The target is a DUF929 family protein from Ferrimicrobium sp.

Target sequence: YVGAEFCPYCAAERWAIVGALSKFGTFKGLELMESSSTDVYPNTNTFSFLHASYSSPYLSLVTREIETRTHAPLQTLTTKENDLLQSYDVPPYVPSTQYDGSIPFVDFANKFVIDGASYSPQVLAGLNWQTIAATLSDPTSPVAQSIGGAVNEITATVCVMTHNQPGSVCKTSLIQSLQKKL

Starting minibinder sequence: MNKKQILLLIILAQIIIASSSNLEEAKKAFADLMKENGASKEDAKIIVSELKKYFPDFKIDSDEELDELLK

Predicted structure:
Amino acid sequence: YVGAEFCPYCAAERWAIVGALSKFGTFKGLELMESSSTDVYPNTNTFSFLHASYSSPYLSLVTREIETRTHAPLQTLTTKENDLLQSYDVPPYVPSTQYDGSIPFVDFANKFVIDGASYSPQVLAGLNWQTIAATLSDPTSPVAQSIGGAVNEITATVCVMTHNQPGSVCKTSLIQSLQKKL
Amino acid sequence: MNKKQILLLIILAQIIIASSSNLEEAKKAFADLMKENGASKEDAKIIVSELKKYFPDFKIDSDEELDELLK
Repeated sequence: YVGAEFCPYCAAERWAIVGALSKFGTFKGLELMESSSTDVYPNTNTFSFLHASYSSPYLSLVTREIETRTHAPLQTLTTKENDLLQSYDVPPYVPSTQYDGSIPFVDFANKFVIDGASYSPQVLAGLNWQTIAATLSDPTSPVAQSIGGAVNEITATVCVMTHNQPGSVCKTSLIQSLQKKL
Repeated sequence: MNKKQILLLIILAQIIIASSSNLEEAKKAFADLMKENGASKEDAKIIVSELKKYFPDFKIDSDEELDELLK
């Protein structure tokens, strides 16, 4: 994962990454944060990966937040991570040149990529963390549908990488169905 | 834990439970979250009580079950 603290699209995607990867392991040291106040989708309430770690028997997670909420430099990509962006965050792996080198960017073992948010940060607009989280229990809400859909897509992708392990997560009819579309 | 840390864990537990396919997956993920973040049994009880307001089917039926999950 490569993103930035200013980015509302990264802010939206982090909810789905947390939901999906919590099925395969556990986050420690997650913090609450909000995206830039000067974006088209300002002050999107989310989690921070900056001081967090992730532990899993099935996968490892590398996160990079390249800029602060105010566009100051934060974390630096390694040469290898830069090469991944140059190789995969471009056409034909990204269907639009508008996303060339764009964030959020998630690489799944060099087999799959996500470029850009899986859902619009507009569905989170004006909602604080408590309201976003509380709304997740209502499956008819736009928040639950957006985050839940993204969680299921990420889960299906990870299940391809782990050869459907754990089975209790991966071998559901929904996740197996989503894998066929990958 | 202080109130801010408990609030964070409630928010994380809500996304975890909402993302889970069944009660056993939800319980395991919740227990792992509590253990990894150093939550006491008393803090975990507070969080379970709050989660039931949003997910009535999220059931930890006894202190003994909670102790077993948190091992």

All structures and binding effects here were computed, and would need experiments to confirm them.

Round 1 made two edits in the binder's second helix, E25W and N37Q. E25 had only grazed the target's K23, S168 and V169, while N37 had hydrogen-bonded to the backbone of target F27. Predicted binding was far weaker than for the starting design, which stayed on as the reference, the design to beat. No reliable bound structure emerged. Glutamine's extra carbon may have put its amide out of register with the target backbone, though the bulky tryptophan could also have been responsible.

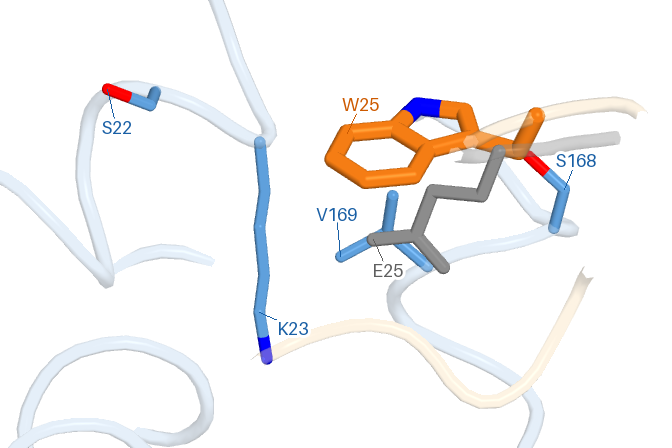
E25W beside target S22, K23, S168 and V169, with the old side chain in gray, the new one in orange and target residues in blue. Throughout, dashed lines are the polar contacts of just the one model drawn; some don't hold up in repeat predictions, and the text doesn't count them.

Round 2 combined I16N with E25D. I16, in the binder's first helix, had rested against target S22, and E25 had sat at the rim of the interface. The pair was predicted to destabilize the complex severely and was dropped. The binder could no longer be placed with confidence. Asparagine offers less nonpolar surface than isoleucine, and both new residues are poor helix formers, so either packing or helix stability may have suffered.

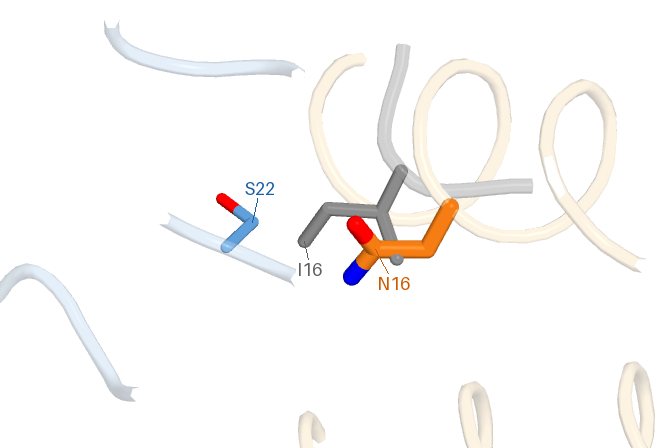
The I16N edit next to target S22.

Round 3 tried I16R and S19N. While I16 had met target S22, the binder's S19 had lain against target G19 and made a backbone hydrogen bond to target K23. This design was expected to be a weaker binder than the reference. R16 merely brushed target G25 and T26, and N19 leaned on target K23. Despite some gains elsewhere, binder I15 lost target G19 and L136, and binder N37 lost its bond to target F27. The larger side chains may have eased the first helix out of its close fit.

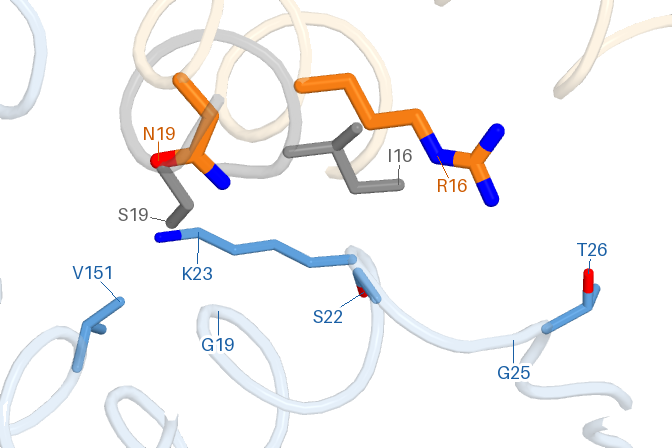
S19N and I16R among target G19, S22, K23, G25, T26 and V151.

In round 4, L7E and Q14M changed the earlier part of that helix, where L7 had touched target Q130 and Q14 had touched target A133. Predicted binding was essentially unchanged, and the reference was kept. E7 found no lasting partner, whereas M14 reached both A133 and A134 of the target. Binder F55 picked up target L136, but binder I11 let go of target A133. The gains and losses may have cancelled, or both positions may simply be tolerant.

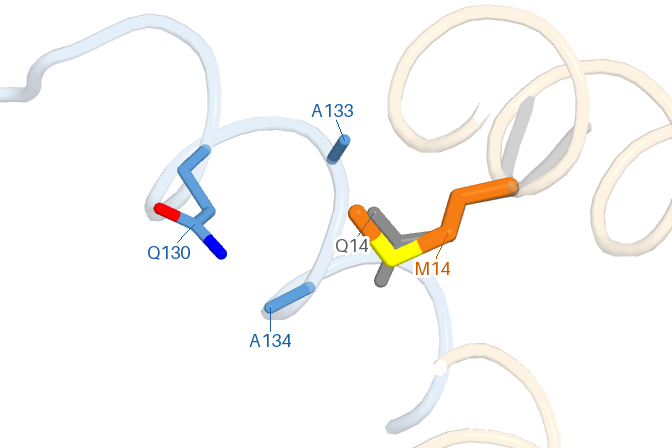
Q14M with target Q130, A133 and A134.

Round 5 paired I11T with A18G. I11 had nestled among the target's W15, L32, F47, W129 and A133, and A18 had sat against target L136. Together the edits were predicted to diminish binding greatly, and neither was kept. With no trustworthy model of the complex, the cause could only be inferred. Threonine would bring a hydroxyl into a greasy, largely aromatic pocket, while glycine would remove a packing methyl group and loosen the helix.

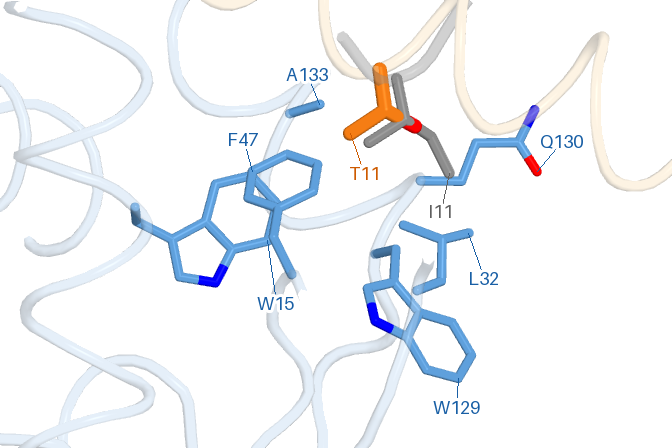
I11T surrounded by target W15, L32, F47, W129, Q130 and A133.

Round 6 brought A18I, at the contact with target L136, and F55L, in a binder loop that had rested on target S137. Predicted binding was reduced, so the reference stood. L55 still met S137, but I18 hardly reached L136 despite its greater size. Along the first helix, Q14 gained a hydrogen bond to the backbone of target A133 and L7 changed partners, while I11 lost target L32 and L12 lost target F47. One reading is that the branched isoleucine fitted poorly and nudged the helix, although the loss of the F55 ring may also have mattered.

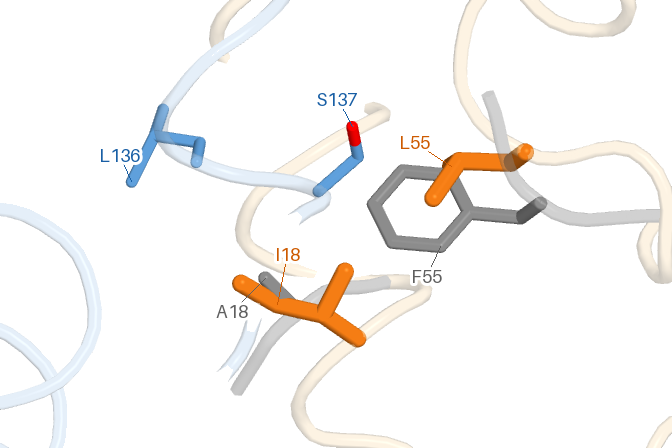
F55L and A18I alongside target L136 and S137.

Round 7 made a single edit, D32R, at a second-helix position that had lightly touched target T26. It was predicted to leave binding about the same and was not carried forward. The arginine skimmed target S22, K23, G25 and T26, and new hydrogen bonds joined binder E25 to target S168 and binder N37 to the backbone of target G29. Polar contacts near a surface compete with water, which may be why these brought no clear benefit.

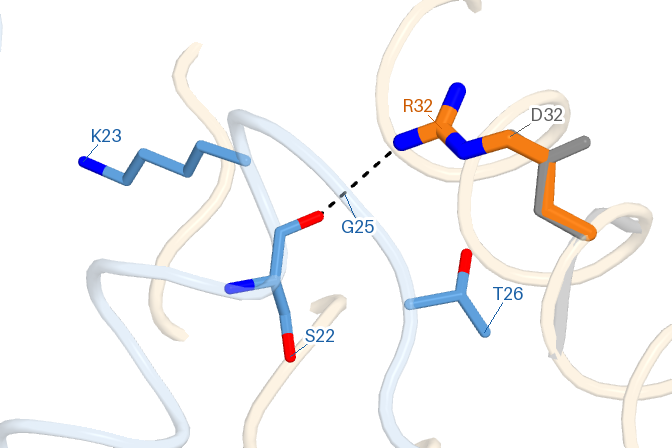
D32R near target S22, K23, G25 and T26.

Round 8 introduced L12P midway along the first helix, where the leucine had pressed against target L30 and F47. The variant was expected to be a much weaker binder and was discarded. It had no convincing placement on the target. Proline lacks the backbone NH that a helix needs for hydrogen bonding, so it probably distorted the main binding helix as well as removing a hydrophobic contact.

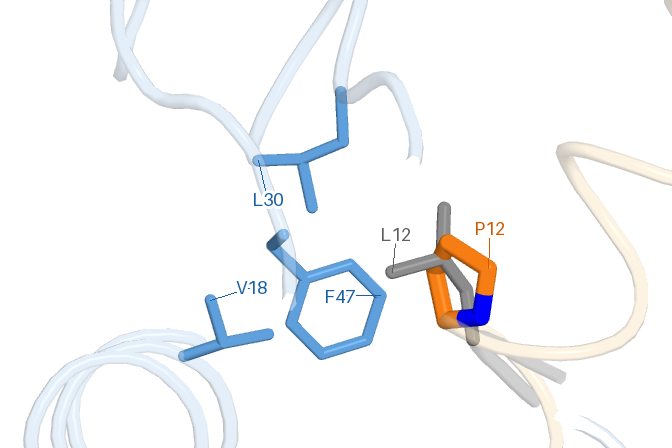
L12P facing target V18, L30 and F47.

Round 9 tested S19K alone, replacing the small serine that had lain by target G19 and K23. Predicted binding was sharply reduced, and the reference again stayed. The bound arrangement was too uncertain to read contacts from. A plausible explanation is that lysine's positive charge was unwelcome so near the target's own K23.

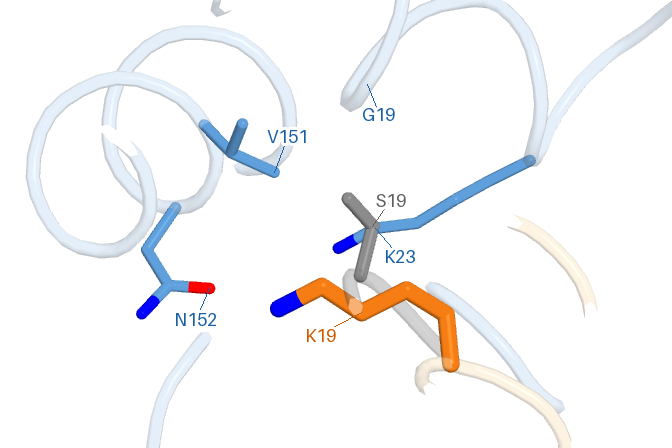
S19K with target G19, K23, V151 and N152.

Round 10 joined N37L to Y54W. N37 had supplied the hydrogen bond to the backbone of target F27, and Y54, in the third helix, had leaned on target A134. These edits were predicted to destabilize the complex greatly and were set aside. No dependable structure resulted, but a leucine side chain cannot form the bond that asparagine had made. Both replacements of N37 had now fared badly, suggesting that it mattered, though each had come with a second edit.

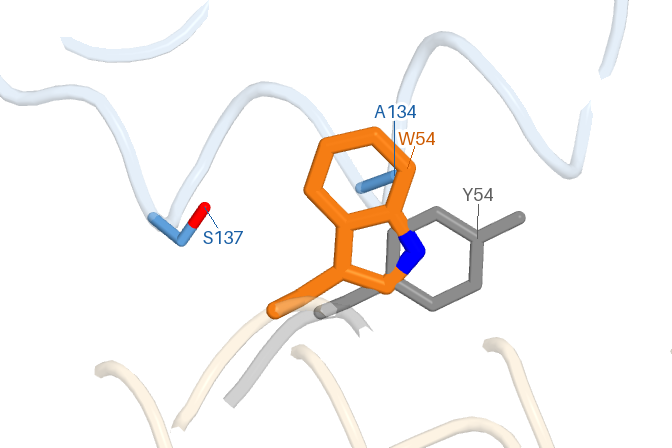
Y54W beside target A134 and S137.

Round 11 made two third-helix edits, D43E and Y54E. D43 had had no persistent contact with the target, while Y54 had met target A134. Predicted binding was improved, and this design became the reference. E54 kept the contact with A134 and added a backbone hydrogen bond to target S137, and its neighbor F55 gained target L136. Replacing the ring with a flexible side chain may have let this stretch settle closer. Glutamate also favors helices more than aspartate does, so D43E could have contributed without touching the target.

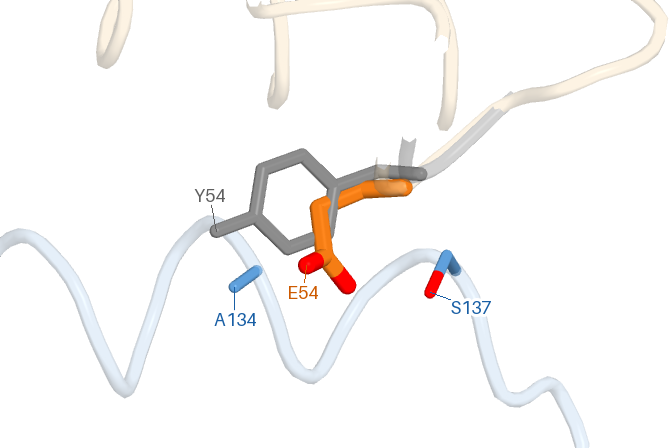
Y54E beside target A134 and S137.

Round 12 applied I11V and E36Q to the new reference. I11 had filled the pocket around target W15, F47 and W129, and E36 had lain across target T26 and K28. Conservative as the edits were, predicted binding was far weaker, and they were dropped. The binder shifted on the target. V11 kept target W15, F47 and A133 but lost L32, W129 and Q130, while Q36 traded its packing for a backbone hydrogen bond to target T26. Binder L8 and L12 also lost hydrophobic partners. Valine, one carbon smaller, probably underfilled the pocket, though removing a negative charge beside target K28 may have added to the cost.

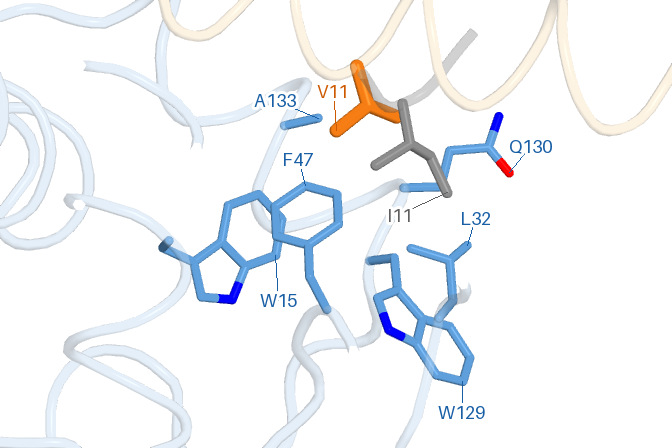
I11V amid target W15, L32, F47, W129, Q130 and A133.

Round 13 combined A18Q, at the contact with target L136, and E25I, where the glutamate had skirted target K23, S168 and V169. The combination was predicted to diminish binding severely, leaving the reference in place. The binder had no well-defined position on the target. Glycine, isoleucine and glutamine at position 18 had all appeared in poorer designs, consistent with a snug spot suited to a small helix former, although none was tested alone.

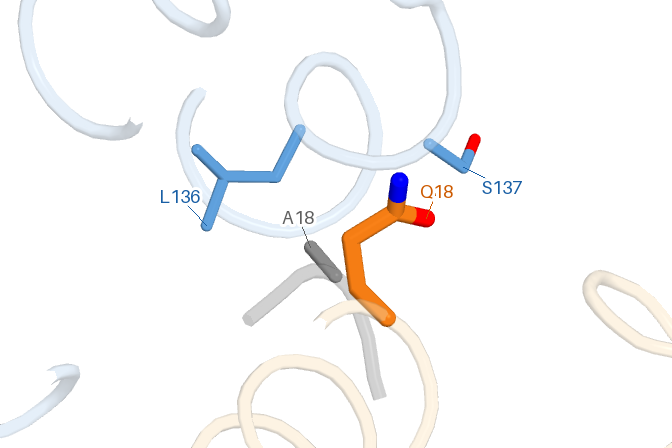
A18Q next to target L136 and S137.

Round 14 tried S19E and S21Y. S19 had touched target G19 and bonded to target K23, while S21, in the loop after the first helix, had made only glancing contact with target T172. This design was expected to be a stronger binder and took over as the reference. E19 retained the backbone hydrogen bond to K23 and now rested on target V151. Y21 spread over target K23, V169 and I175 and hydrogen-bonded to target N152. Binder N37 gained a bond to the backbone of target G29, although E36 lost target K28 and the contacts added in round 11 disappeared. The tyrosine likely extended the interface to surface that serine could not reach, and glutamate may have suited the neighborhood of K23 where lysine had not. Their contributions could not be separated.

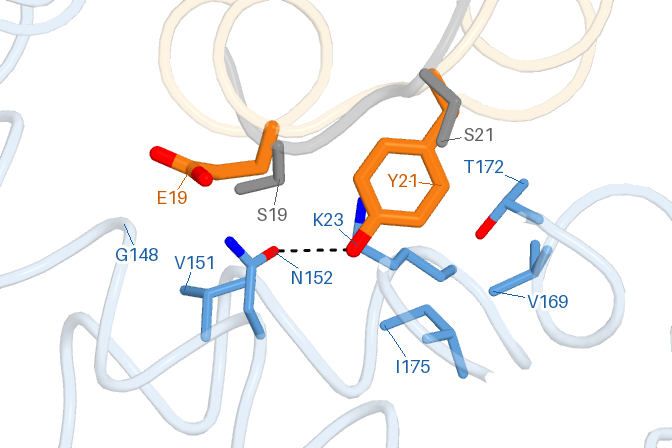
S19E and S21Y with target K23, G148, V151, N152, V169, T172 and I175.

Round 15 made the lone edit E25M, where the glutamate had been just within reach of target K23 and V169. It was predicted to stabilize the complex and was adopted into the reference. M25 itself only brushed target S168 and V169. Binder Y21 moved its hydrogen bond from target N152 to the backbone of V169 and left I175, binder E19 lost its bond to target K23, and binder E36 regained target K28. This mixed exchange did not clearly explain the gain. A flexible, uncharged side chain may have been a better neighbor for target V169 and the binder's new E19 and Y21.

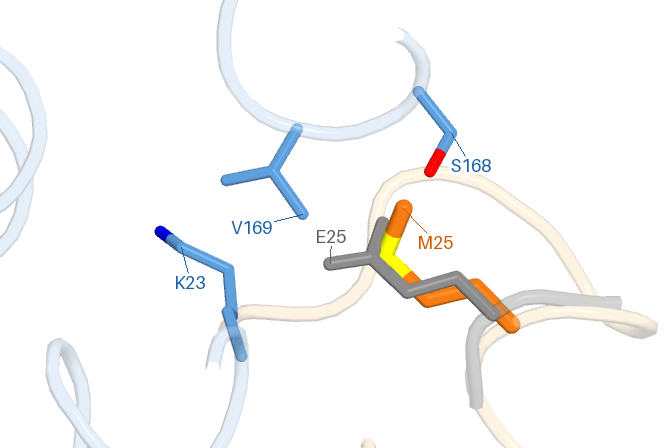
E25M near target K23, S168 and V169.

Round 16 paired I11A with M25L. I11 had still occupied the target's aromatic pocket, and M25 had lain loosely by target S168 and V169. Predicted binding was greatly reduced, and the reference was retained. No credible bound structure was obtained. Alanine would leave much of the pocket empty, a reading that fits the earlier threonine and valine designs, though a cost from M25L could not be excluded.

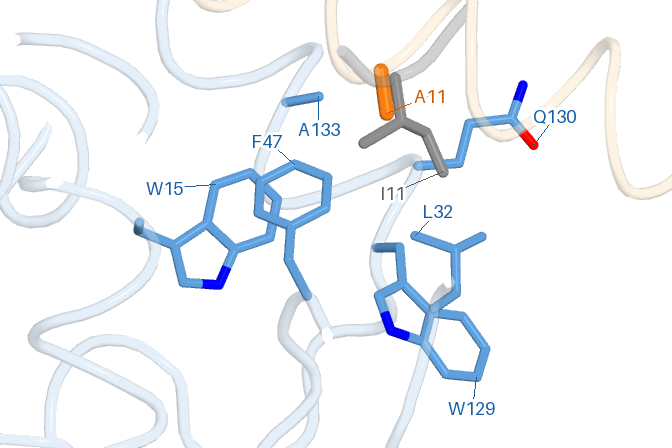
I11A among target W15, L32, F47, W129, Q130 and A133.

The best design overall came from round 15. It carried S19E, S21Y, E25M, D43E and Y54E, and its predicted binding was far stronger than that of the starting design, with a confidently modelled interface.

Final sequence: MNKKQILLLIILAQIIIAESYNLEMAKKAFADLMKENGASKEEAKIIVSELKKEFPDFKIDSDEELDELLK

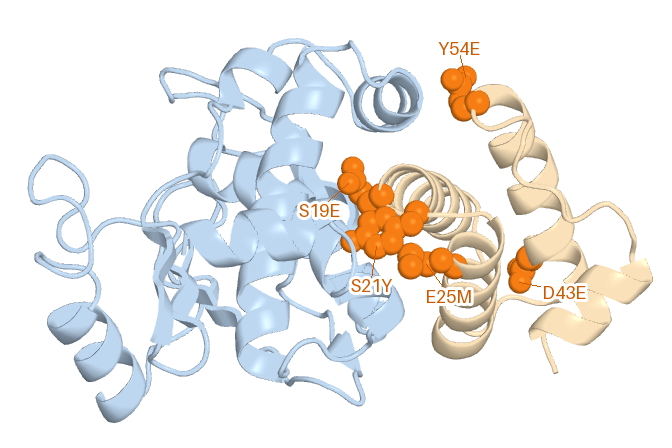
The final complex, with the target in pale blue, the binder in pale orange and side chains changed from the start as orange spheres.

For this target, the predictions favored an unbroken, largely hydrophobic first helix. At its center, binder I11 filled the pocket lined by target W15, L32, F47 and W129, with binder L8 and L12 covering target L30 and F47. Further along, binder I15 and the small A18 met target L136, and binder I16 met target S22. In the second helix, N37 supplied a short amide that bonded to the target backbone at F27 and G29.

Around that core, the predictions favored glutamate at binder position 19 together with tyrosine at 21, reaching target V151, V169 and T172, plus methionine at 25 and the pair of glutamates at 43 and 54. Binder positions 7, 14 and 32 tolerated the changes tried. The clearest things to avoid were proline at 12 and lysine at 19. On the less direct evidence of paired edits, the predictions also argued against shrinking I11, making I16 polar, or replacing A18 or N37.